Target, a DUF6933 domain-containing protein from Gammaproteobacteria: MVVLRGTHKLLKVLHTTASPSDFSDTALGDWYINRIVVDRQPLLLCVVANSLLAMITPARDVKNLPQHFPELVQNRLQRLGADQTTVDAEVAAMQAVMVGKTQDRSVVGTMVDFAKVIPYYLPIGGWEMEDLEIAEDKLAETPCRCGRAQATIWPGRDSLRLLQTRWQPVGDVH

Starting nanobody, numbered sequentially along the chain: EVQLVESGGGVVQPGGSLRLSCVASRIKNDLILMAWYRQTPGNQRDWLATIFAVGSKFYADSVKGRFTVSRDNAKNTVYLQMNSLRPEDTALYYCRDFVFDYWGQGTLVTVSS

Folding the sequences together gives this model.
Amino acid sequence: MVVLRGTHKLLKVLHTTASPSDFSDTALGDWYINRIVVDRQPLLLCVVANSLLAMITPARDVKNLPQHFPELVQNRLQRLGADQTTVDAEVAAMQAVMVGKTQDRSVVGTMVDFAKVIPYYLPIGGWEMEDLEIAEDKLAETPCRCGRAQATIWPGRDSLRLLQTRWQPVGDVH
Amino acid sequence: EVQLVESGGGVVQPGGSLRLSCVASRIKNDLILMAWYRQTPGNQRDWLATIFAVGSKFYADSVKGRFTVSRDNAKNTVYLQMNSLRPEDTALYYCRDFVFDYWGQGTLVTVSS
């Protein structure tokens, strides 16, 4: 199960009621989703709570986002270079997609920061899917994080570490 | 075209303070995502602090509570206020523009008696 977190406005477009206080049963946790506009084109910015890994996707079919979301994550983690066994396990844990309200203000703050930066990573006058991927990769290497842990998060590196910790625990046999 | 110039380095005693400046020359720069790094000989550059245009600030554990990053958009400048300096803070200090991946030339900080 994975929980997508958004604003009330986004939740209305998804034609779902806000879930109770369910939590994601995934290594990366809840995905926070916000609509942004760059060069008059609508995009969805998706940021995962536990590592702040970002995905950027066109906002062309938002109502079907829950059905396609596991595939978006699969493609992002593969391009990040995650071990395929951990990708398969993470995606399998996302078979049930729930929708809820935003809860973590530090994740929302990071989304505001990223939303300000993204237009500078994209070509003026238009973008292709490869341009969105380049922007995602630059965000993945951006040190960030405030909040309870107070540790710096490197979204790309820490996503890989969380996937390995959850799905491939190192067995110290003795 | 865009150049980053660090200044404010020097020699200071342990426990002392320095303020580093990073000026983006030649164009208005929104300073959207700026960072400070430091480097000792033979080592990789270590990340110290990041500042976003919206004011969000992040610090490496080794400098949290002693260093403060700030910005002055009117002057196209980012600052690193360094307090309670230690001998291990001796390094060449760099600013970086993450958006365009520009680096300054660096300014040397030496902390010694």
């Amino acid at each position: 199960m994975v929980v997508l977190r958004g604003t009330h406005k986004l939740l209305k477009v998804l034609h779902t009621t806000a879930s109770p206080s369910d939590f994601s049963d995934t290594a990366l946790g809840d995905w926070y989703i916000n609509r942004i506009v760059v060069d008059r084109q609508p995009l969805l910015l998706c940021v995962v709570a536990n590592s702040l890994l970002a995905m950027i996707t066109p906002a062309r079919d938002v109502k079907n986002l829950p059905q396609h979301f596991p595939e978006l994550v699969q493609n992002r983690l593969q391009r990040l270079g995650a071990d395929q066994t951990t990708v398969d396990a993470e995606v399998a844990a996302m078979q049930a997609v729930m929708v809820g309200k935003t809860q973590d203000r530090s994740v929302v703050g990071t989304m505001v920061d990223f939303a300000k930066v993204i237009p500078y990573y994209l070509p003026i006058g238009g973008w292709e899917m490869e341009d969105l991927e380049i922007a995602e990769d630059k965000l993945a290497e951006t040190p960030c994080r405030c909040g309870r842990a107070q540790a710096t998060i490197w979204p790309g590196r820490d996503s890989l570490r969380l996937l390995q910790t959850r799905w491939q625990p190192v067995g110290d046999v003795h | 075209e865009v150049q980053l110039v660090e200044s404010g380095g020097g020699v200071v005693q342990p426990g002392g303070s320095l303020r580093l400046s990073c000026v983006a020359s030649r164009i208005k720069n929104d300073l959207i995502l700026m960072a400070w790094y430091r480097q000792t000989p033979g080592n990789q550059r270590d990340w110290l602090a990041t500042i976003f245009a919206v004011g969000s600030k992040f610090y490496a554990d080794s400098v949290k509570g002693r260093f403060t990053v700030s910005r002055d958009n009117a002057k196209n400048t980012v600052y690193l206020q360094m307090n309670s300096l230690r001998p291990e803070d001796t390094a060449l200090y760099y600013c970086r523009d993450f958006v365009f991946d520009y680096w300054g030339q660096g300014t040397l900080v030496t902390v010694s008696s």

All structures and outcomes here were computed from models of the binding interface, not measured.

Ile32Val/Phe58Trp/Phe98Leu ranked lower than the starting nanobody, which remained the reference. Val32 kept the contacts with target Val117 and Tyr120, and Trp58 added target Cys146 to Cys144 and Arg145. In CDR3, however, Leu98 gave up the ring's packing against target Pro143, and binder Leu33 and Val54 also lost contacts. No single edit could be blamed.

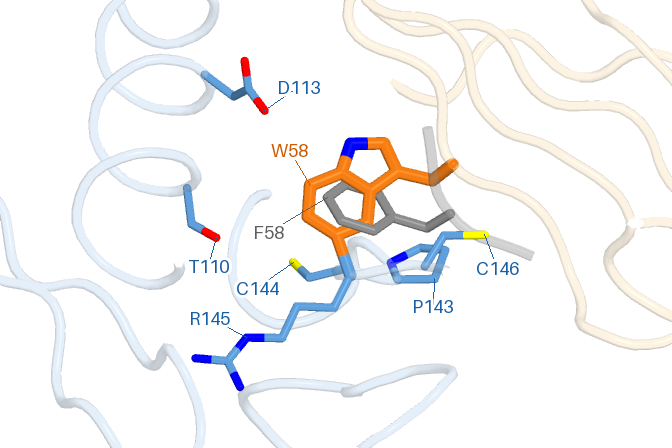
Phe58Trp near target Cys144, Arg145 and Cys146, with the old side chain gray, the new one orange and target residues blue. Throughout, dashed lines are the polar contacts of just the one model drawn; the description keeps to bonds found in a majority of the models.

Asn29Tyr/Val54Leu increased predicted affinity and became the reference. CDR1 position 29 had no stable target contact before or after. In CDR2, Val54 had rested against target Asp113 and Lys116, whereas Leu54 only grazed these and Val112. Binder Phe52 gained packing against target Thr142, but the edited residues' own contacts did not explain the improvement.

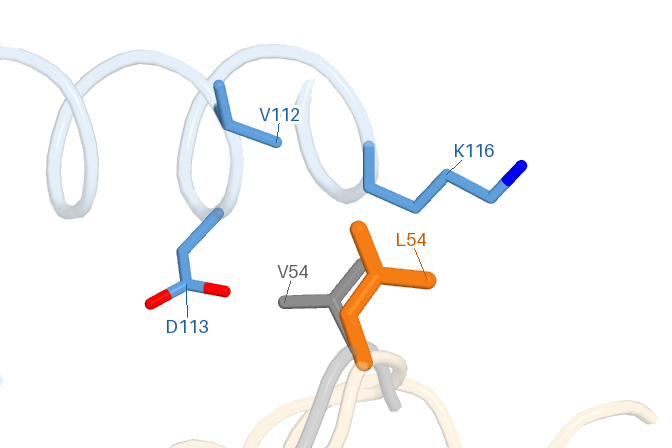
Val54Leu beside target Val112, Asp113 and Lys116.

Leu33Tyr/Ala53Leu/Tyr59Ile was predicted to be very harmful and was dropped. The mutant could not be placed reliably on the target, so its contacts were unknown. Binder Leu33 had sat against target Val117 and Thr142, while Ala53 and Tyr59 had made only light contact. Crowding at 33 or 53 was one possible cause.

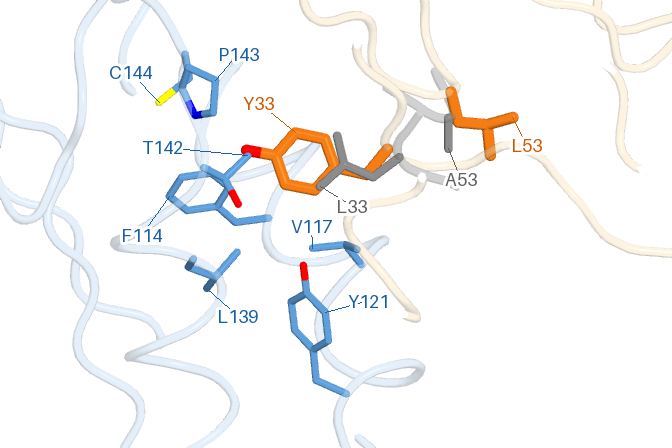
Leu33Tyr/Ala53Leu with target residues including Val117, Tyr121 and Thr142.

Ile32Phe ranked far below the reference. The CDR1 isoleucine had lain against Val117 and Tyr120 on a target helix, and with phenylalanine the model found no convincing binding arrangement. Both side chains are hydrophobic, which suggested that the size or shape of the rigid ring was the problem.

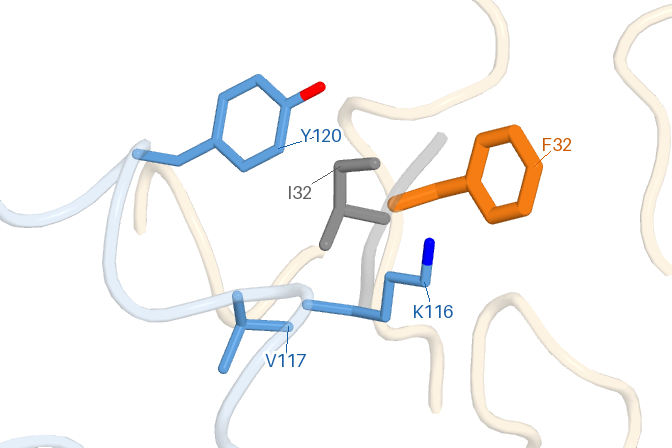
Ile32Phe with target Lys116, Val117 and Tyr120.

With Phe58Val, predicted affinity increased greatly, making this mutant the reference. The CDR2 phenylalanine had contacted target Cys144 and Arg145. Valine kept both and added Pro143 and Thr152, although binder Phe52 lost target Val117. A compact, branched side chain probably let this part of the nanobody settle closer, so a smaller residue reached more of the target.

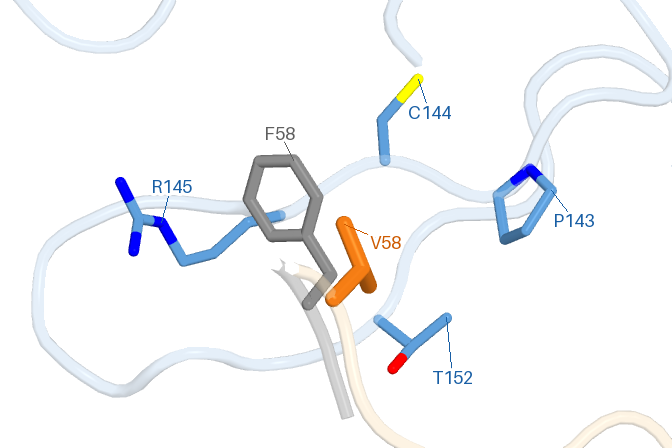
Phe58Val among target Pro143, Cys144, Arg145 and Thr152.

Lys57Gln was predicted to be harmless but no help, and was not kept. Both side chains only brushed target Arg145. Removing a positive charge near an arginine might relieve repulsion, but this CDR2 position seemed too loosely engaged to benefit.

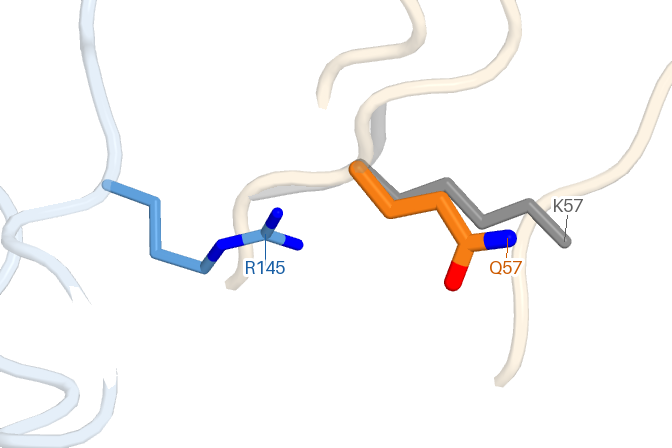
Lys57Gln next to target Arg145.

Asp30Trp/Ile32Thr/Phe98Ile sharply decreased predicted affinity, so the reference stood. Trp30 lost the aspartate's hydrogen bond to target Tyr120, Thr32 held target Tyr120 but lost Val117, and Ile98 no longer lay against target Pro143. Polar threonine plausibly suited the hydrophobic helix surface poorly, though its effect could not be separated from the others.

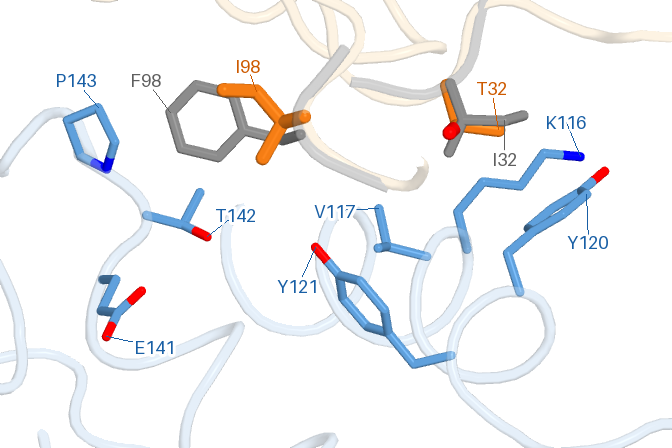
Ile32Thr/Phe98Ile with target residues including Val117, Tyr120, Tyr121 and Pro143.

Ile32Val/Val99Ser ranked much lower and was discarded. Val32 retained the isoleucine's partners. In CDR3, Val99 had packed against target Tyr120 and Tyr121, whereas serine made only glancing contacts with these, Val117 and Lys138. Losing nonpolar surface against the tyrosines was a likely cost, but shortening residue 32 may have contributed.

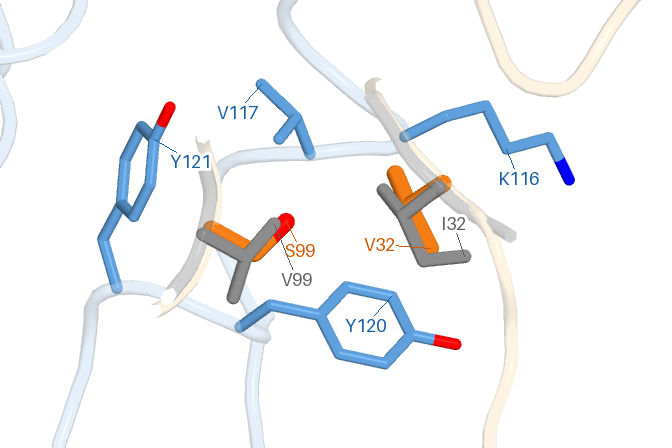
Ile32Val/Val99Ser near target Val117, Tyr120 and Tyr121.

Val58Ile was predicted to be harmful, so valine stayed. Isoleucine still met target Cys144, Arg145 and Thr152 but lost Pro143. Phenylalanine and tryptophan had also missed that proline, suggesting a fit so close that even one extra carbon disturbed it.

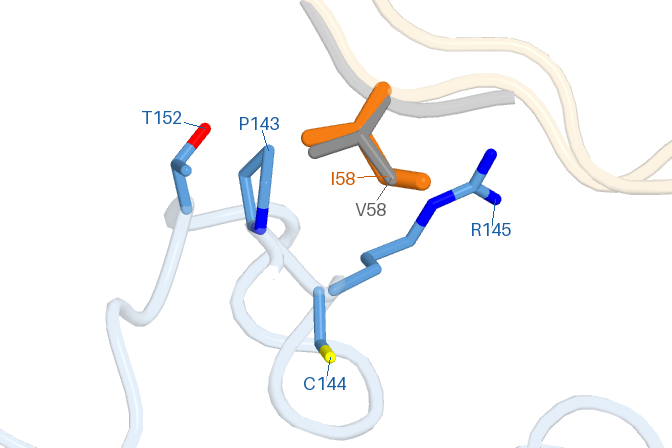
Val58Ile among target Pro143, Cys144, Arg145 and Thr152.

Leu33Gln caused a large decrease in predicted affinity and was rejected. The CDR1 leucine had packed against target Thr142, while glutamine merely skimmed Val117, Tyr121 and Thr142. Binder Val58 also lost target Pro143. A polar amide was apparently a poor substitute for a hydrocarbon side chain of similar size.

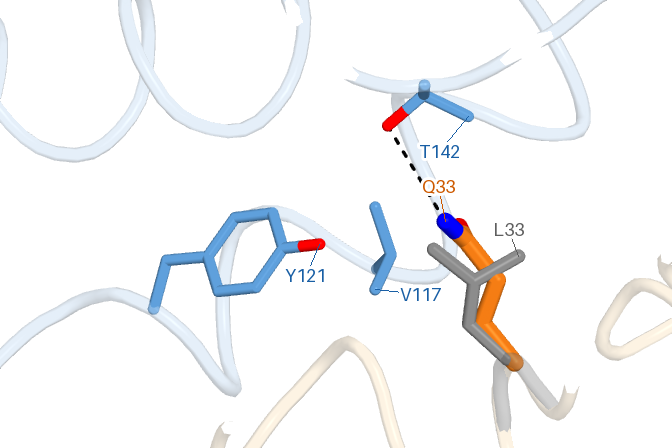
Leu33Gln with target Val117, Tyr121 and Thr142.

Asp30Glu/Phe98Leu ranked about level with the reference and was not carried forward. Glu30 preserved the hydrogen bond to target Tyr120 and added packing against it, while Leu98 exchanged target Pro143 for a faint contact with Tyr121. Either both edits mattered little, or a gain offset a loss.

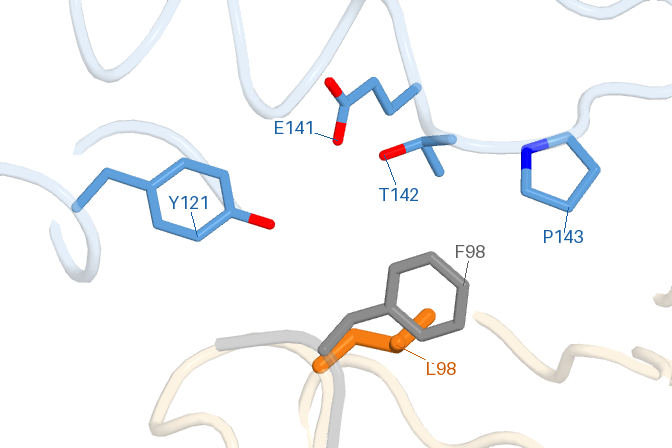
Phe98Leu near target Tyr121, Thr142 and Pro143.

Leu33Ala was predicted to be strongly harmful, and leucine was retained. Alanine lost the packing against target Thr142 and formed no lasting contact in its place, while binder Ala53 lost target Lys116. Together with the glutamine mutant, this implied that position 33 needed both reach and nonpolar character.

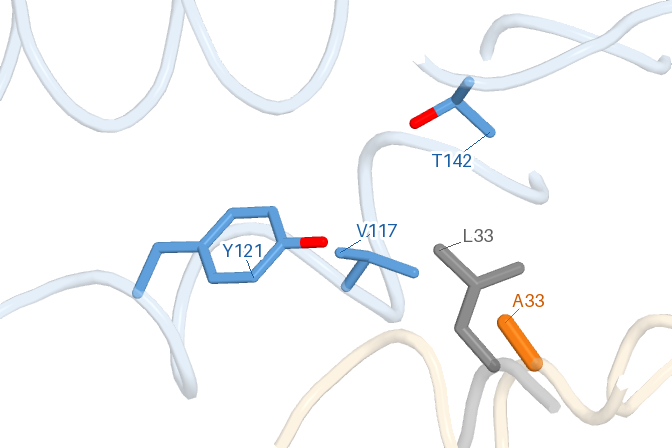
Leu33Ala with target Val117, Tyr121 and Thr142.

Asp30Lys/Ser56Thr/Lys57Thr ranked higher and became the reference. Lys30 gave up the hydrogen bond to target Tyr120, Thr56 kept the serine's hydrogen bond to target Asp113, and position 57 stayed in marginal contact with target Arg145. The new interactions lay elsewhere: binder Thr50 met target Pro143, binder Leu54 replaced Ala53 against target Lys116, and the backbone of binder Val99 hydrogen-bonded to target Lys138. A small shift of the whole interface may have produced the benefit, which could not be assigned to one edit.

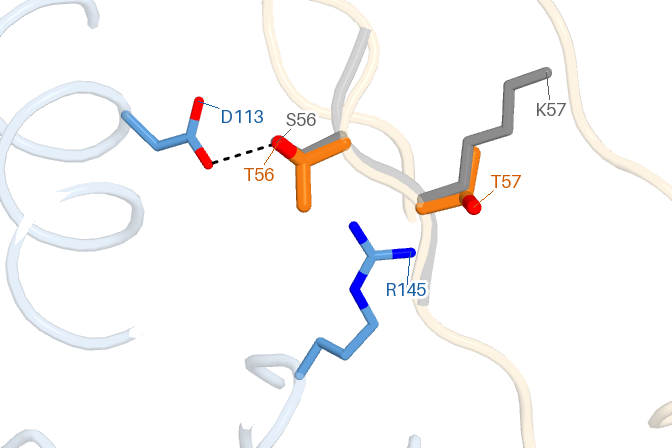
Ser56Thr/Lys57Thr beside target Asp113 and Arg145.

Tyr59His left predicted affinity essentially unchanged and was not adopted. The backbone hydrogen bond from this CDR2 residue to target Thr152 gave way to a slight contact. That bond may have contributed little, but the contacts did not show why its loss was tolerated.

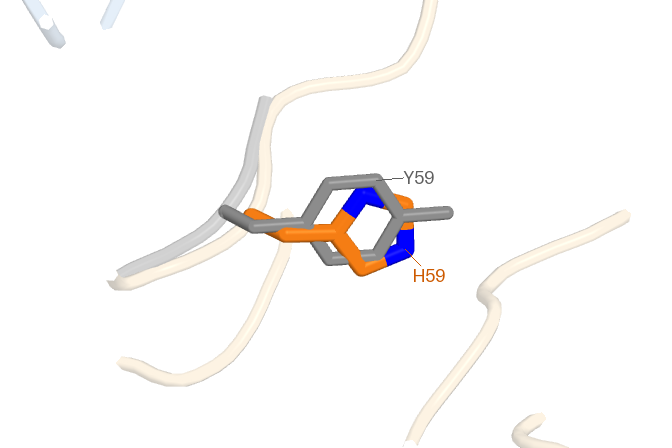
Tyr59His, with no target residue near enough to be drawn.

Phe52Arg/Asp101Trp ranked far lower, leaving the reference in place. Binder Phe52 had packed against target Asp113, Phe114 and Thr142. Arginine formed a salt bridge with Asp113 and a hydrogen bond to the target's Pro143 backbone, but lost Phe114 and Thr142. In CDR3, Trp101 reached target Lys138, where aspartate had made no stable contact. Meanwhile, binder Thr56 and Val99 lost their hydrogen bonds, and Val99 lost target Tyr121. The new interactions apparently did not repay those lost, though either edit could have been responsible.

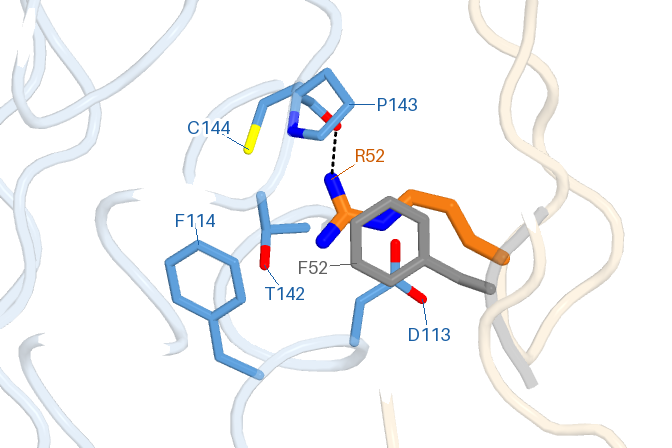
Phe52Arg with target Asp113, Phe114, Thr142 and Pro143.

The best design carried Asn29Tyr/Asp30Lys/Val54Leu/Ser56Thr/Lys57Thr/Phe58Val. It ranked far higher than the start and had a confidently predicted interface.

Its sequence: EVQLVESGGGVVQPGGSLRLSCVASRIKYKLILMAWYRQTPGNQRDWLATIFALGTTVYADSVKGRFTVSRDNAKNTVYLQMNSLRPEDTALYYCRDFVFDYWGQGTLVTVSS

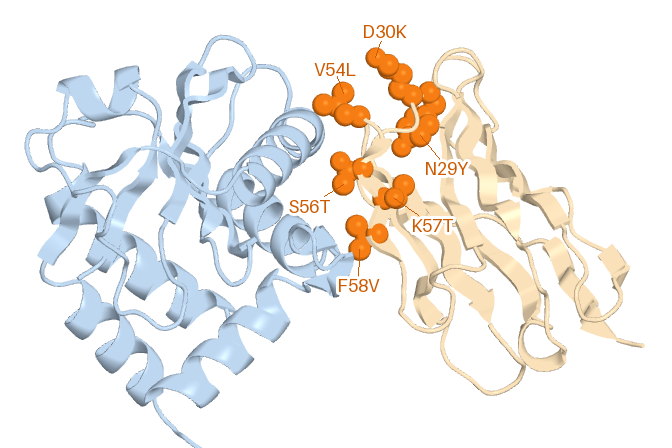
The whole final complex, with the target pale blue, the binder pale orange and side chains that differ from the start as orange spheres.

Overall, the predictions favored closely fitting hydrophobic side chains against two parts of the target: the helix bearing Val117, Tyr120 and Tyr121, and the stretch from Thr142 to Arg145. Single edits gave the clearest support to binder Ile32 on the helix, Leu33 between target Val117 and Thr142, and a small valine at 58 reaching target Pro143 and Thr152. Combined edits suggested keeping binder Phe52 aromatic and Val99 nonpolar. The favored design also retained a hydroxyl at 56 for target Asp113, along with untested framework contacts: binder Trp47 against target Pro143, Thr152 and Trp154, and binder Lys64 bonded to the target's Gln150 backbone.

Binder positions 30, 57 and 59 tolerated some change. The predictions disfavored a bulky ring at 32, the larger side chains tried at 58, a polar or shortened residue at 33 and, less certainly, trading hydrophobic packing at 52 or 99 for polar contacts.